# Mutational analysis of an antibody Fv against Gp24

The target was tail assembly protein Gp24 of Mycobacterium phage L5.

Target sequence: MTNVFTIDAFREEVKKKYAPVLIGLSDDVTVELKPLLKLGQKAREAVVEVFKEFADIPDLEEDDDDELVDEYSLQVCDIIAKAFRLIATKPKKLIAALDEEPDPRIRAELYAAVLNTWKRETQLGEAAPSPS

Starting Fv, numbered sequentially along each chain: VH: QVQLVQSGAEVKKPGSSVKVSCKASGYNFNTSAINWVRQAPGQGLEYLGIILPLLDFANYNEKFKGRVTITADKSTSTAYMELSSLRSEDTAVYYCAREAVPAPRRKKNFDVWGQGTMVTVSS VL: DVVMTQSPLSLPVTLGQPASISCRSSQSVPEVNGNTQLYWFQQRPGQSPRRLIYQASNRDSGVPDRFSGSGSGTDFTLKISRVEAEDVGVYYCMQRESMDQTFGQGTKLEIK

A model of the two together, with the target as the first chain:
């Protein structure tokens, strides 16, 4: 068994780090989320500042009524939308597609699913920035 | 009812690490931040950091950056604070707190603190 | 770096008399949705801290109405209209900027 490493194989490994995360909105419509390595330092810092906003929204209690749960869900959507404006190439299309969901709770879950996919694919979830 | 229960007191040697646990119950652990605050004997409150379990995202007081690590385990509703390279100055009571952001329309707004964990660093 | 400065640091008070504690921030305290991010905590002897006042002027649940908070910008005040024996302890102001918190150095209230 011969261990031959090729420049093309190295090139493909390196290029994966720069690949966008692709989110399909419908049959023929996709939106790209910029990988972490294609965000400039200021954009990465802005994403961190957006994540800090979650510390400012009212906490959800187990006995909260439906209106409070809906308000929480909409605040989650609003904050994640700010992150999408920093990382997506077509944020208006992405947000409009997610906002087609009328139920605020399901909408927030969809927003979170897209964001969590981006975090996982760019390894942000494991090495999440800790600004201080 | 909302509770934060911390691990027991610890005696540590300089240069070692301590990991304090904070088990939450009575609320949705994933949607609330957990803060960590310490108090040296006879001294005031000093903020260490915070974790947002929903995002697995922590932020630290710059004074402790590099020595403190705050984590959360969603499956056990438990937050952890680990402080490394301990010195005698780190002798303190360590608190976790859910400082819930109030909602004016909610009838009850209050915070919840753990009982505190005494960490003593001595040779 | 934000510095929160409390005055006085020691406050002996006659039972039944009013008490006033000042908290000054080195920078304007943040607002979120029009709500000033300034908080007051009480720590009774041997106990964990407890929030009394949120967003400068609102009492937390179960806090007696003899406690009131006021102020804006950089200057804030906690008042106790008539001090009771159970009010003995240390009082802290704290500013929050999202995930950053800064406490004042504390004011020890004692009955003289």
């Amino acid at each position: 068994m011969t261990n031959v490493f090729t420049i093309d194989a190295f090139r493909e490994e390196v290029k994966k780090k720069y690949a966008p995360v692709l989110i399909g909105l419908s049959d023929d419509v996709t939106v790209e989320l910029k990988p972490l390595l294609k965000l400039g330092q200021k954009a990465r810092e802005a994403v961190v500042e957006v994540f800090k906003e979650f510390a400012d929204i009212p906490d959800l209690e187990e006995d909260d009524d439906d209106e409070l749960v809906d308000e929480y869900s909409l605040q989650v959507c609003d904050i994640i939308a700010k992150a999408f404006r920093l990382i997506a190439t077509k944020p208006k299309k992405l947000i409009a597609a997610l906002d087609e969901e009328p139920d605020p709770r399901i909408r927030a879950e969809l927003y979170a699913a897209v964001l969590n996919t981006w975090k996982r694919e760019t390894q942000l979830g494991e090495a999440a920035p800790s600004p201080s | 009812q909302v509770q934060l229960v911390q691990s027991g007191a610890e005696v540590k040697k300089p240069g070692s690490s301590v990991k304090v646990s904070c088990k939450a119950s009575g609320y949705n652990f994933n949607t609330s931040a957990i803060n960590w605050v310490r108090q040296a004997p006879g001294q005031g409150l000093e903020y260490l950091g915070i974790i947002l379990p929903l995002l697995d995202f922590a932020n630290y007081n710059e004074k402790f950056k590099g020595r403190v690590t705050i984590t959360a385990d969603k499956s056990t509703s438990t937050a952890y604070m680990e402080l490394s390279s301990l010195r005698s100055e780190d002798t303190a009571v360590y608190y976790c707190a859910r400082e819930a952001v109030p909602a004016p329309r909610r009838k009850k707004n209050f915070d919840v603190w753990g009982q505190g964990t005494m960490v003593t660093v001595s040779s | 770096d934000v510095v929160m400065t409390q005055s006085p640091l020691s406050l002996p008070v006659t039972l039944g008399q009013p008490a006033s504690i000042s908290c000054r921030s080195s920078q304007s305290v943040p607002e979120v949705n029009g709500n000033t991010q300034l908080y007051w905590f009480q720590q009774r002897p041997g106990q964990s801290p407890r929030r009394l006042i949120y967003q400068a002027s609102n009492r937390d649940s179960g806090v007696p109405d003899r406690f009131s908070g006021s102020g804006s910008g950089t200057d804030f005040t906690l008042k106790i209209s008539r001090v009771e024996a159970e009010d003995v302890g240390v009082y802290y102001c704290m500013q929050r900027e999202s995930m950053d918190q800064t406490f004042g150095q504390g004011t020890k209230l004692e009955i003289k």

All structures and outcomes described here came from computational predictions, and none was measured.

1. The first candidate combined heavy A33G, heavy F110R and light S98K. In the starting design, heavy A33 grazed target D59, heavy F110 had no consistent partner, and light S98 lay against target K52 and hydrogen-bonded to target D56. The predicted effect was neutral for binding, and the starting design remained the parent. Light K98 formed a salt bridge with target E49, but the serine's hydrogen bond disappeared, as did one between heavy S32 and target D59. Gains and losses may have cancelled.

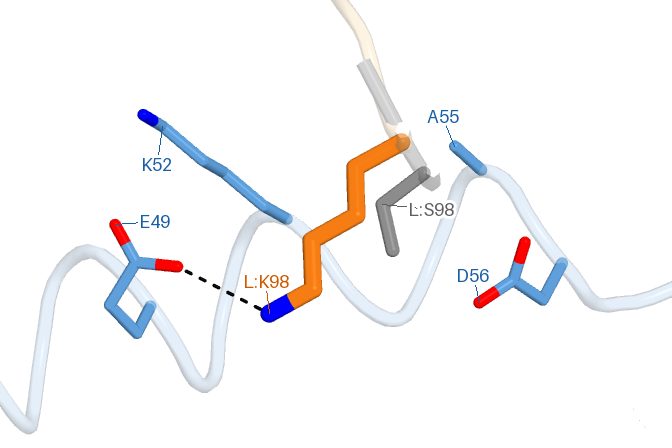
Light S98K is shown with target E49, K52, A55 and D56, with the old side chain gray, the new one orange and target residues blue. Here and below, any dashes link polar atoms that lie close in one sampled model; the description keeps to bonds found in a majority of the models.

2. Heavy T31E and R105H were tried next. Heavy T31 had brushed target D59, L60 and Y72, while heavy R105 had formed salt bridges with target E67 and E71 and rested on target L68. With these mutations in the sequence, predicted affinity was lower, and both were discarded. The Fv adopted a different pose, with heavy E31 paired with target K119 and heavy H105 hydrogen-bonded to target E109. A mostly uncharged histidine plausibly suited the acidic patch less well, although glutamate near target D59 could also have disfavored the original pose.

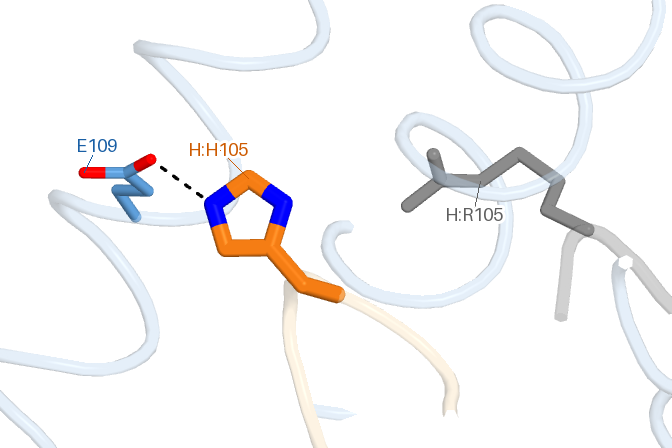
Heavy R105H is shown with target E109, the old binder being superimposed on the new pose.

3. This candidate carried heavy L55I and R105K. Heavy L55 had contacted target F51 and F54 and made a backbone hydrogen bond to target K119, and heavy R105 had paired with target E67 and E71. Predicted affinity increased slightly, and the candidate became the parent. Heavy I55 kept the leucine's contacts and also reached target L115, while heavy K105 preserved the salt bridges. Neighboring heavy L54 gained contacts with target V76 and N116. A closer hydrophobic fit may have helped, but neither mutation was tested alone.

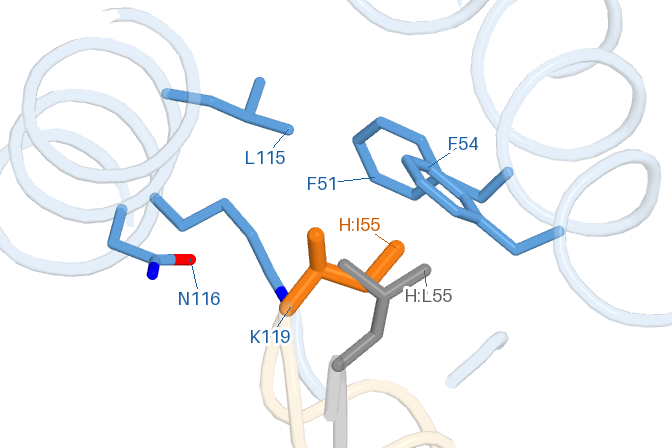
Heavy L55I is shown with target F51, F54, L115, N116 and K119.

4. Heavy A58I and P102Y replaced residues that only skimmed target S132 and P58, respectively. The pair was predicted to weaken binding greatly, and the parent was kept. The complex could not be modelled reliably, so no new contacts could be assigned. Exchanging a rigid proline for a bulky tyrosine might have distorted CDR-H3, though the isoleucine could also have been responsible.

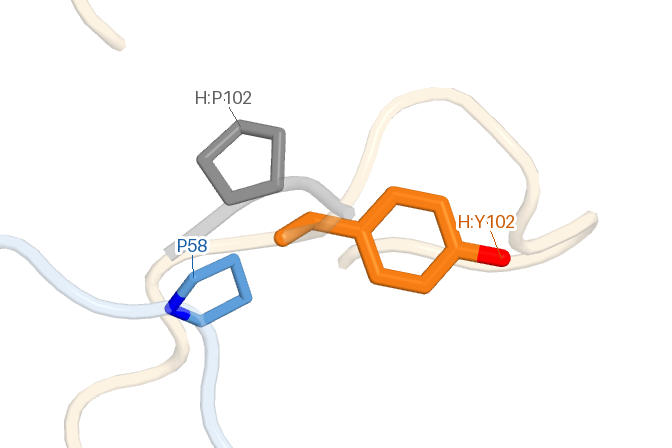
Heavy P102Y is shown with target P58.

5. Light R96M and M99L both altered CDR-L3. Light R96 had hydrogen-bonded to the backbone of target A55, and light M99 had lain against target K52 and A55. The candidate was predicted to bind about as well as the parent and was not retained. Light L99 preserved the methionine's contacts, whereas light M96 found no lasting partner. New contacts elsewhere, including heavy L54 with target A112, may have offset that loss.

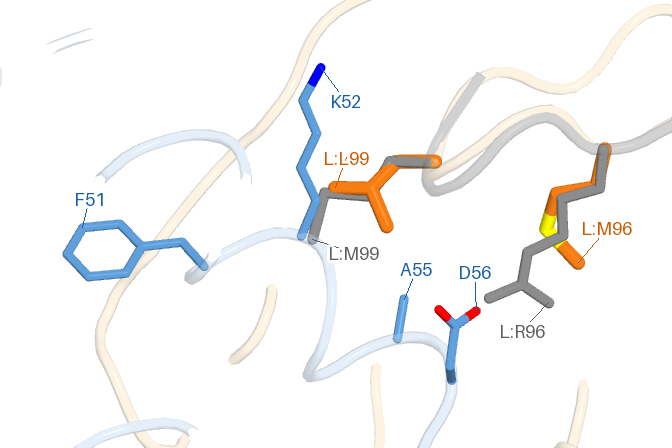
Light M99L and R96M are shown with target F51, K52, A55 and D56.

6. The reversion heavy I55L was paired with heavy N109H. Heavy I55 had sat against target F51, F54 and L115, while heavy N109 had no stable contact. The computed effect on binding was neutral, and the parent stood. Heavy L55 kept the phenylalanine contacts but lost target L115, and heavy H109 did not engage the target. In this background, the hydrophobic patch appeared to accept either aliphatic side chain.

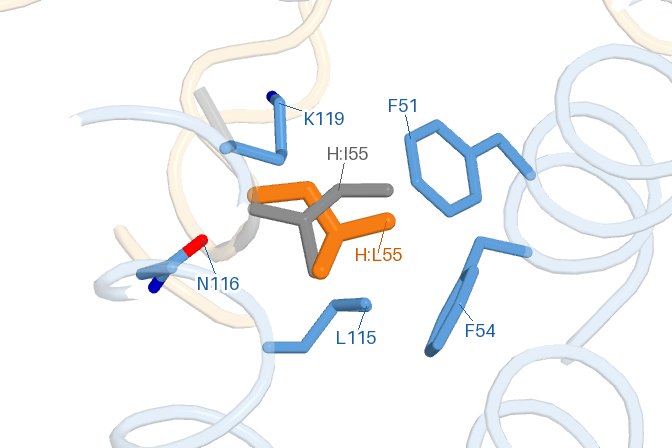
Heavy I55L is shown with target F51, F54, L115, N116 and K119.

7. Heavy A58Q was combined with light R96F. Heavy A58 had grazed target S132, and light R96 had donated a hydrogen bond to the target A55 backbone. With both mutations present, expected affinity was essentially unchanged, and neither was kept. Heavy Q58 made no persistent contact, while light F96 lay against target A55. Nonpolar contact from the ring may have compensated for the missing hydrogen bond.

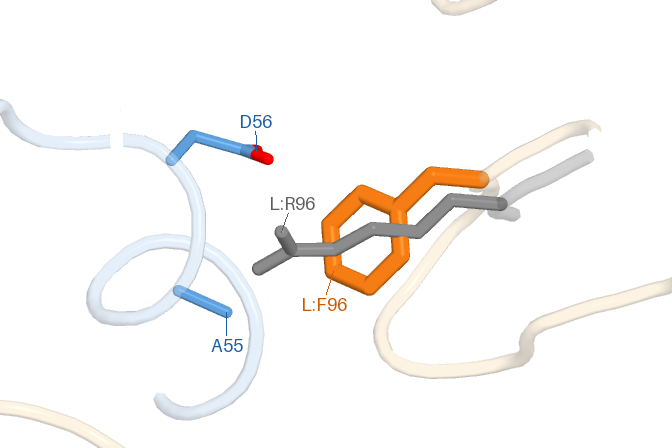
Light R96F is shown with target A55 and D56.

8. Heavy S32G, I55L and A100R were introduced together. Heavy S32 had brushed target D59 and L60, heavy I55 had occupied the hydrophobic patch, and heavy A100 had rested on target D59. Modelled affinity decreased, so the parent was retained. Heavy R100 formed a salt bridge with target E61, but heavy L55 lost target L115, heavy T31 lost target L60 and heavy V101 lost target P58. A flexible glycine or a bulky arginine may have disturbed the fit around the target's acidic loop by more than the added charge pair could repay.

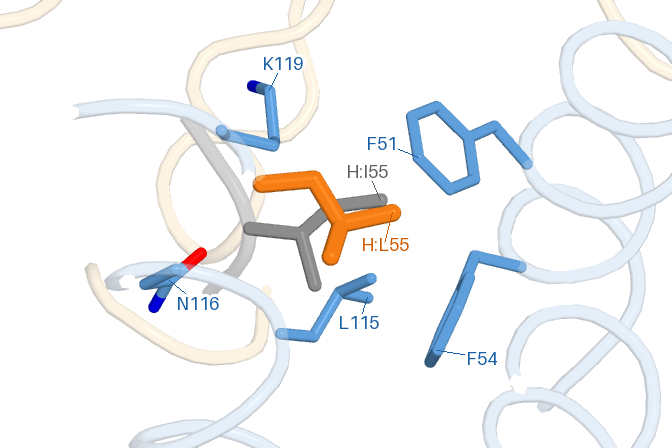
Heavy I55L is shown among target F51, F54, L115, N116 and K119.

9. This candidate contained heavy N28K, heavy P53I and light S98K. Of the original residues, only light S98 consistently touched the target, at K52. The mutations were predicted to leave binding about the same and were set aside. Heavy K28 lay along target L60, E61 and E62, heavy I53 made no stable contact, and light K98 again paired with target E49. These gains may have been balanced by heavy D56 approaching the like-charged target E126 and by heavy L54 losing its hydrogen bond to target N116.

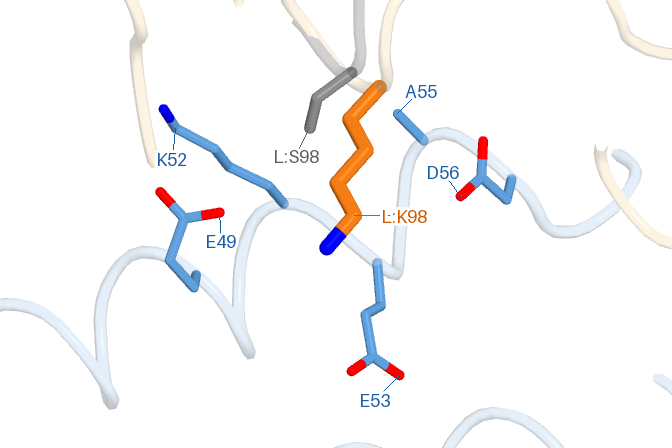
Light S98K is shown with target E49, K52, E53, A55 and D56.

10. Heavy F110R, light N33K and light S98K each added a positive charge. Heavy F110 and light N33 had lacked regular partners, and light S98 had rested against target K52. The candidate was predicted to bind better and became the parent. Light K98 formed its salt bridge with target E49, and light D100 gained one with target K52. Heavy R110 and light K33 only grazed target E61 and Q75, respectively. Better charge complementarity with an acidic surface was a plausible cause. However, light S98K had appeared in two neutral candidates, once with heavy F110R, so no single mutation could be credited.

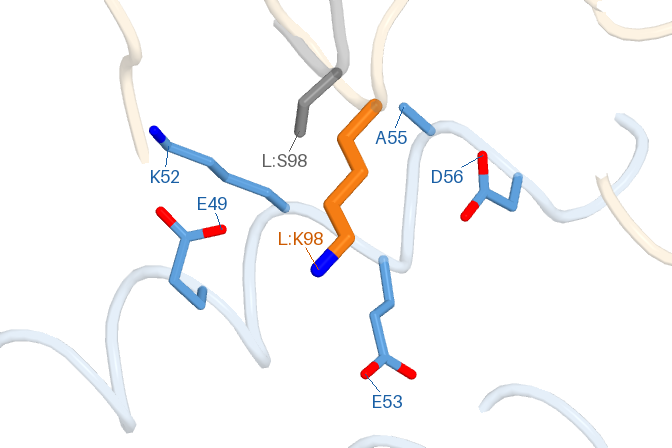
Light S98K is shown beside target E49, K52, E53, A55 and D56.

11. Heavy N28K, N109T and D111G changed residues with no consistent hold on the target. The predicted effect was favorable for binding, and all three were carried forward. Of the new residues, only heavy T109 reached the target, lightly touching E61. Elsewhere, heavy S32 and the backbone of heavy V101 regained hydrogen bonds with target D59, while heavy V101 lost contact with target I57 and P58. Direct contacts did not explain the gain, which may have reflected a more positive net charge or an adjustment of CDR-H3.

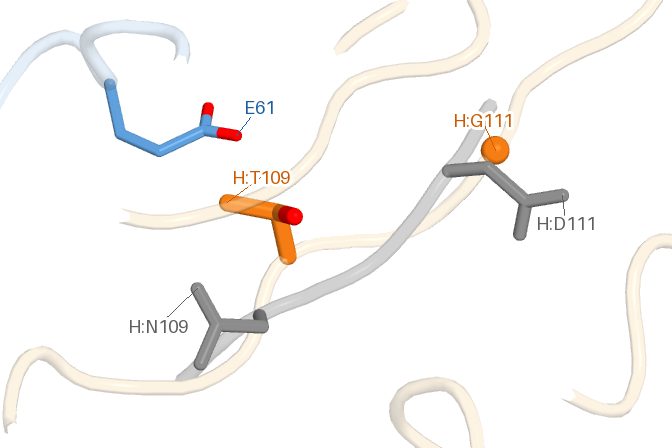
Heavy N109T and D111G are shown with target E61.

12. Light R96I and D100Q replaced two charged residues in CDR-L3. Light R96 had lain against target A55 and hydrogen-bonded to its backbone, and light D100 had paired with target K52. Once these mutations were in place, computed affinity was lower, and they were dropped. Neither new residue engaged the target consistently, and light K98 lost contact with target K52. Because earlier parents had tolerated replacement of light R96, the lost salt bridge seemed the likelier cause, although it was not isolated.

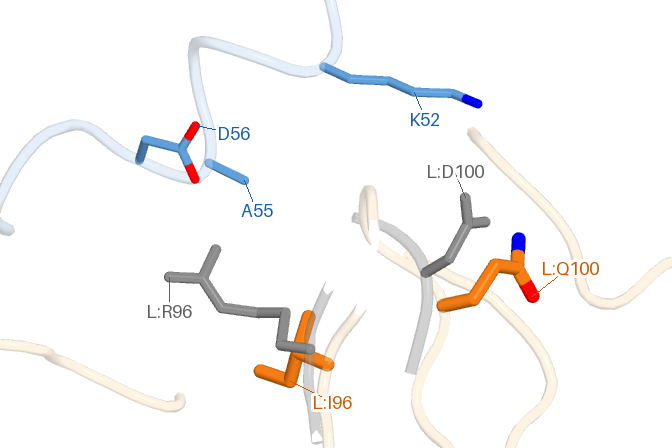
Light R96I and D100Q are shown with target K52, A55 and D56.

13. Heavy L52N, A58T and E99L followed. Heavy L52 had contacted target F54, heavy A58 had no regular partner, and heavy E99 had skimmed target D59. Predicted affinity was maintained, and the parent was unchanged. Heavy N52 still met target F54, and the other two positions remained marginal to the interface. The similar contacts suggested that these sites tolerated changes in polarity, at least in combination.

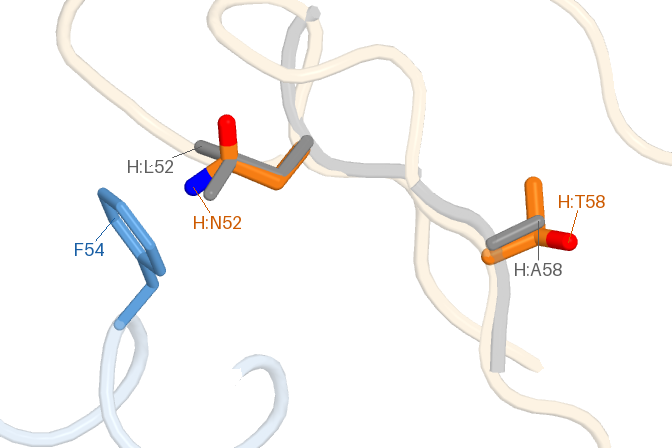
Heavy L52N and A58T are shown with target F54.

14. Heavy I55L and T109N restored two starting residues. Heavy I55 had contacted target F51, F54, L115 and K119, and heavy T109 had brushed target E61. The pair was predicted to weaken binding and was not kept. Both positions retained their partners, but hydrogen bonds were lost from heavy T31 to target Y72, from heavy V101 to target D59 and from light R96 to target A55. The effect was therefore probably indirect, and it could not be assigned to either reversion.

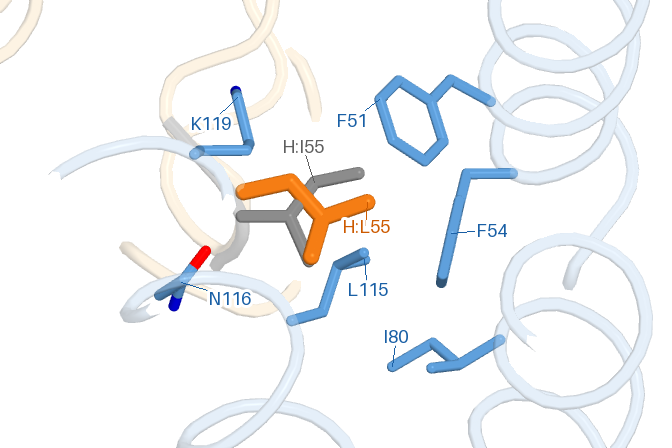
Heavy I55L is shown with target F51, F54, I80, L115, N116 and K119.

The best design was candidate 11, which carried heavy N28K, L55I, R105K, N109T, F110R and D111G with light N33K and S98K. It was predicted to bind far better than the starting design, and its interface was modelled with confidence.

Final sequence: VH: QVQLVQSGAEVKKPGSSVKVSCKASGYKFNTSAINWVRQAPGQGLEYLGIILPLIDFANYNEKFKGRVTITADKSTSTAYMELSSLRSEDTAVYYCAREAVPAPKRKKTRGVWGQGTMVTVSS VL: DVVMTQSPLSLPVTLGQPASISCRSSQSVPEVKGNTQLYWFQQRPGQSPRRLIYQASNRDSGVPDRFSGSGSGTDFTLKISRVEAEDVGVYYCMQREKMDQTFGQGTKLEIK

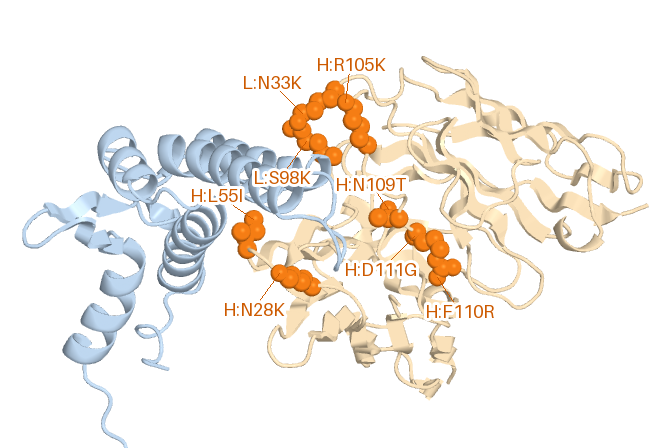
The whole final complex is shown with the target pale blue, the binder pale orange and side chains that differ from the start as orange spheres.

Overall, the predictions favored a binder that engaged three regions. The hydrophobic surface of target V48, F51, F54, V76 and L115 was matched by nonpolar heavy L54, I55 and F57, with isoleucine a safer choice than leucine at heavy 55. The acidic loop from target D59 to D64 was held by basic heavy R98 and R106, small heavy S32 and A100, and the backbone of heavy V101. Target E49 and K52 were met by the opposite charges of light K98 and D100, with light R96 on target A55 nearby. Added positive charge at the periphery was favored in some combinations, but a new salt bridge did not guarantee a gain. The predictions disfavored candidates that made heavy 31 acidic while removing the charge at heavy 105, put bulky residues at heavy 100 or 102, neutralized light 96 and 100 together, or reverted heavy 55 and 109 together. Each of these preferences was inferred from mutations made in combination.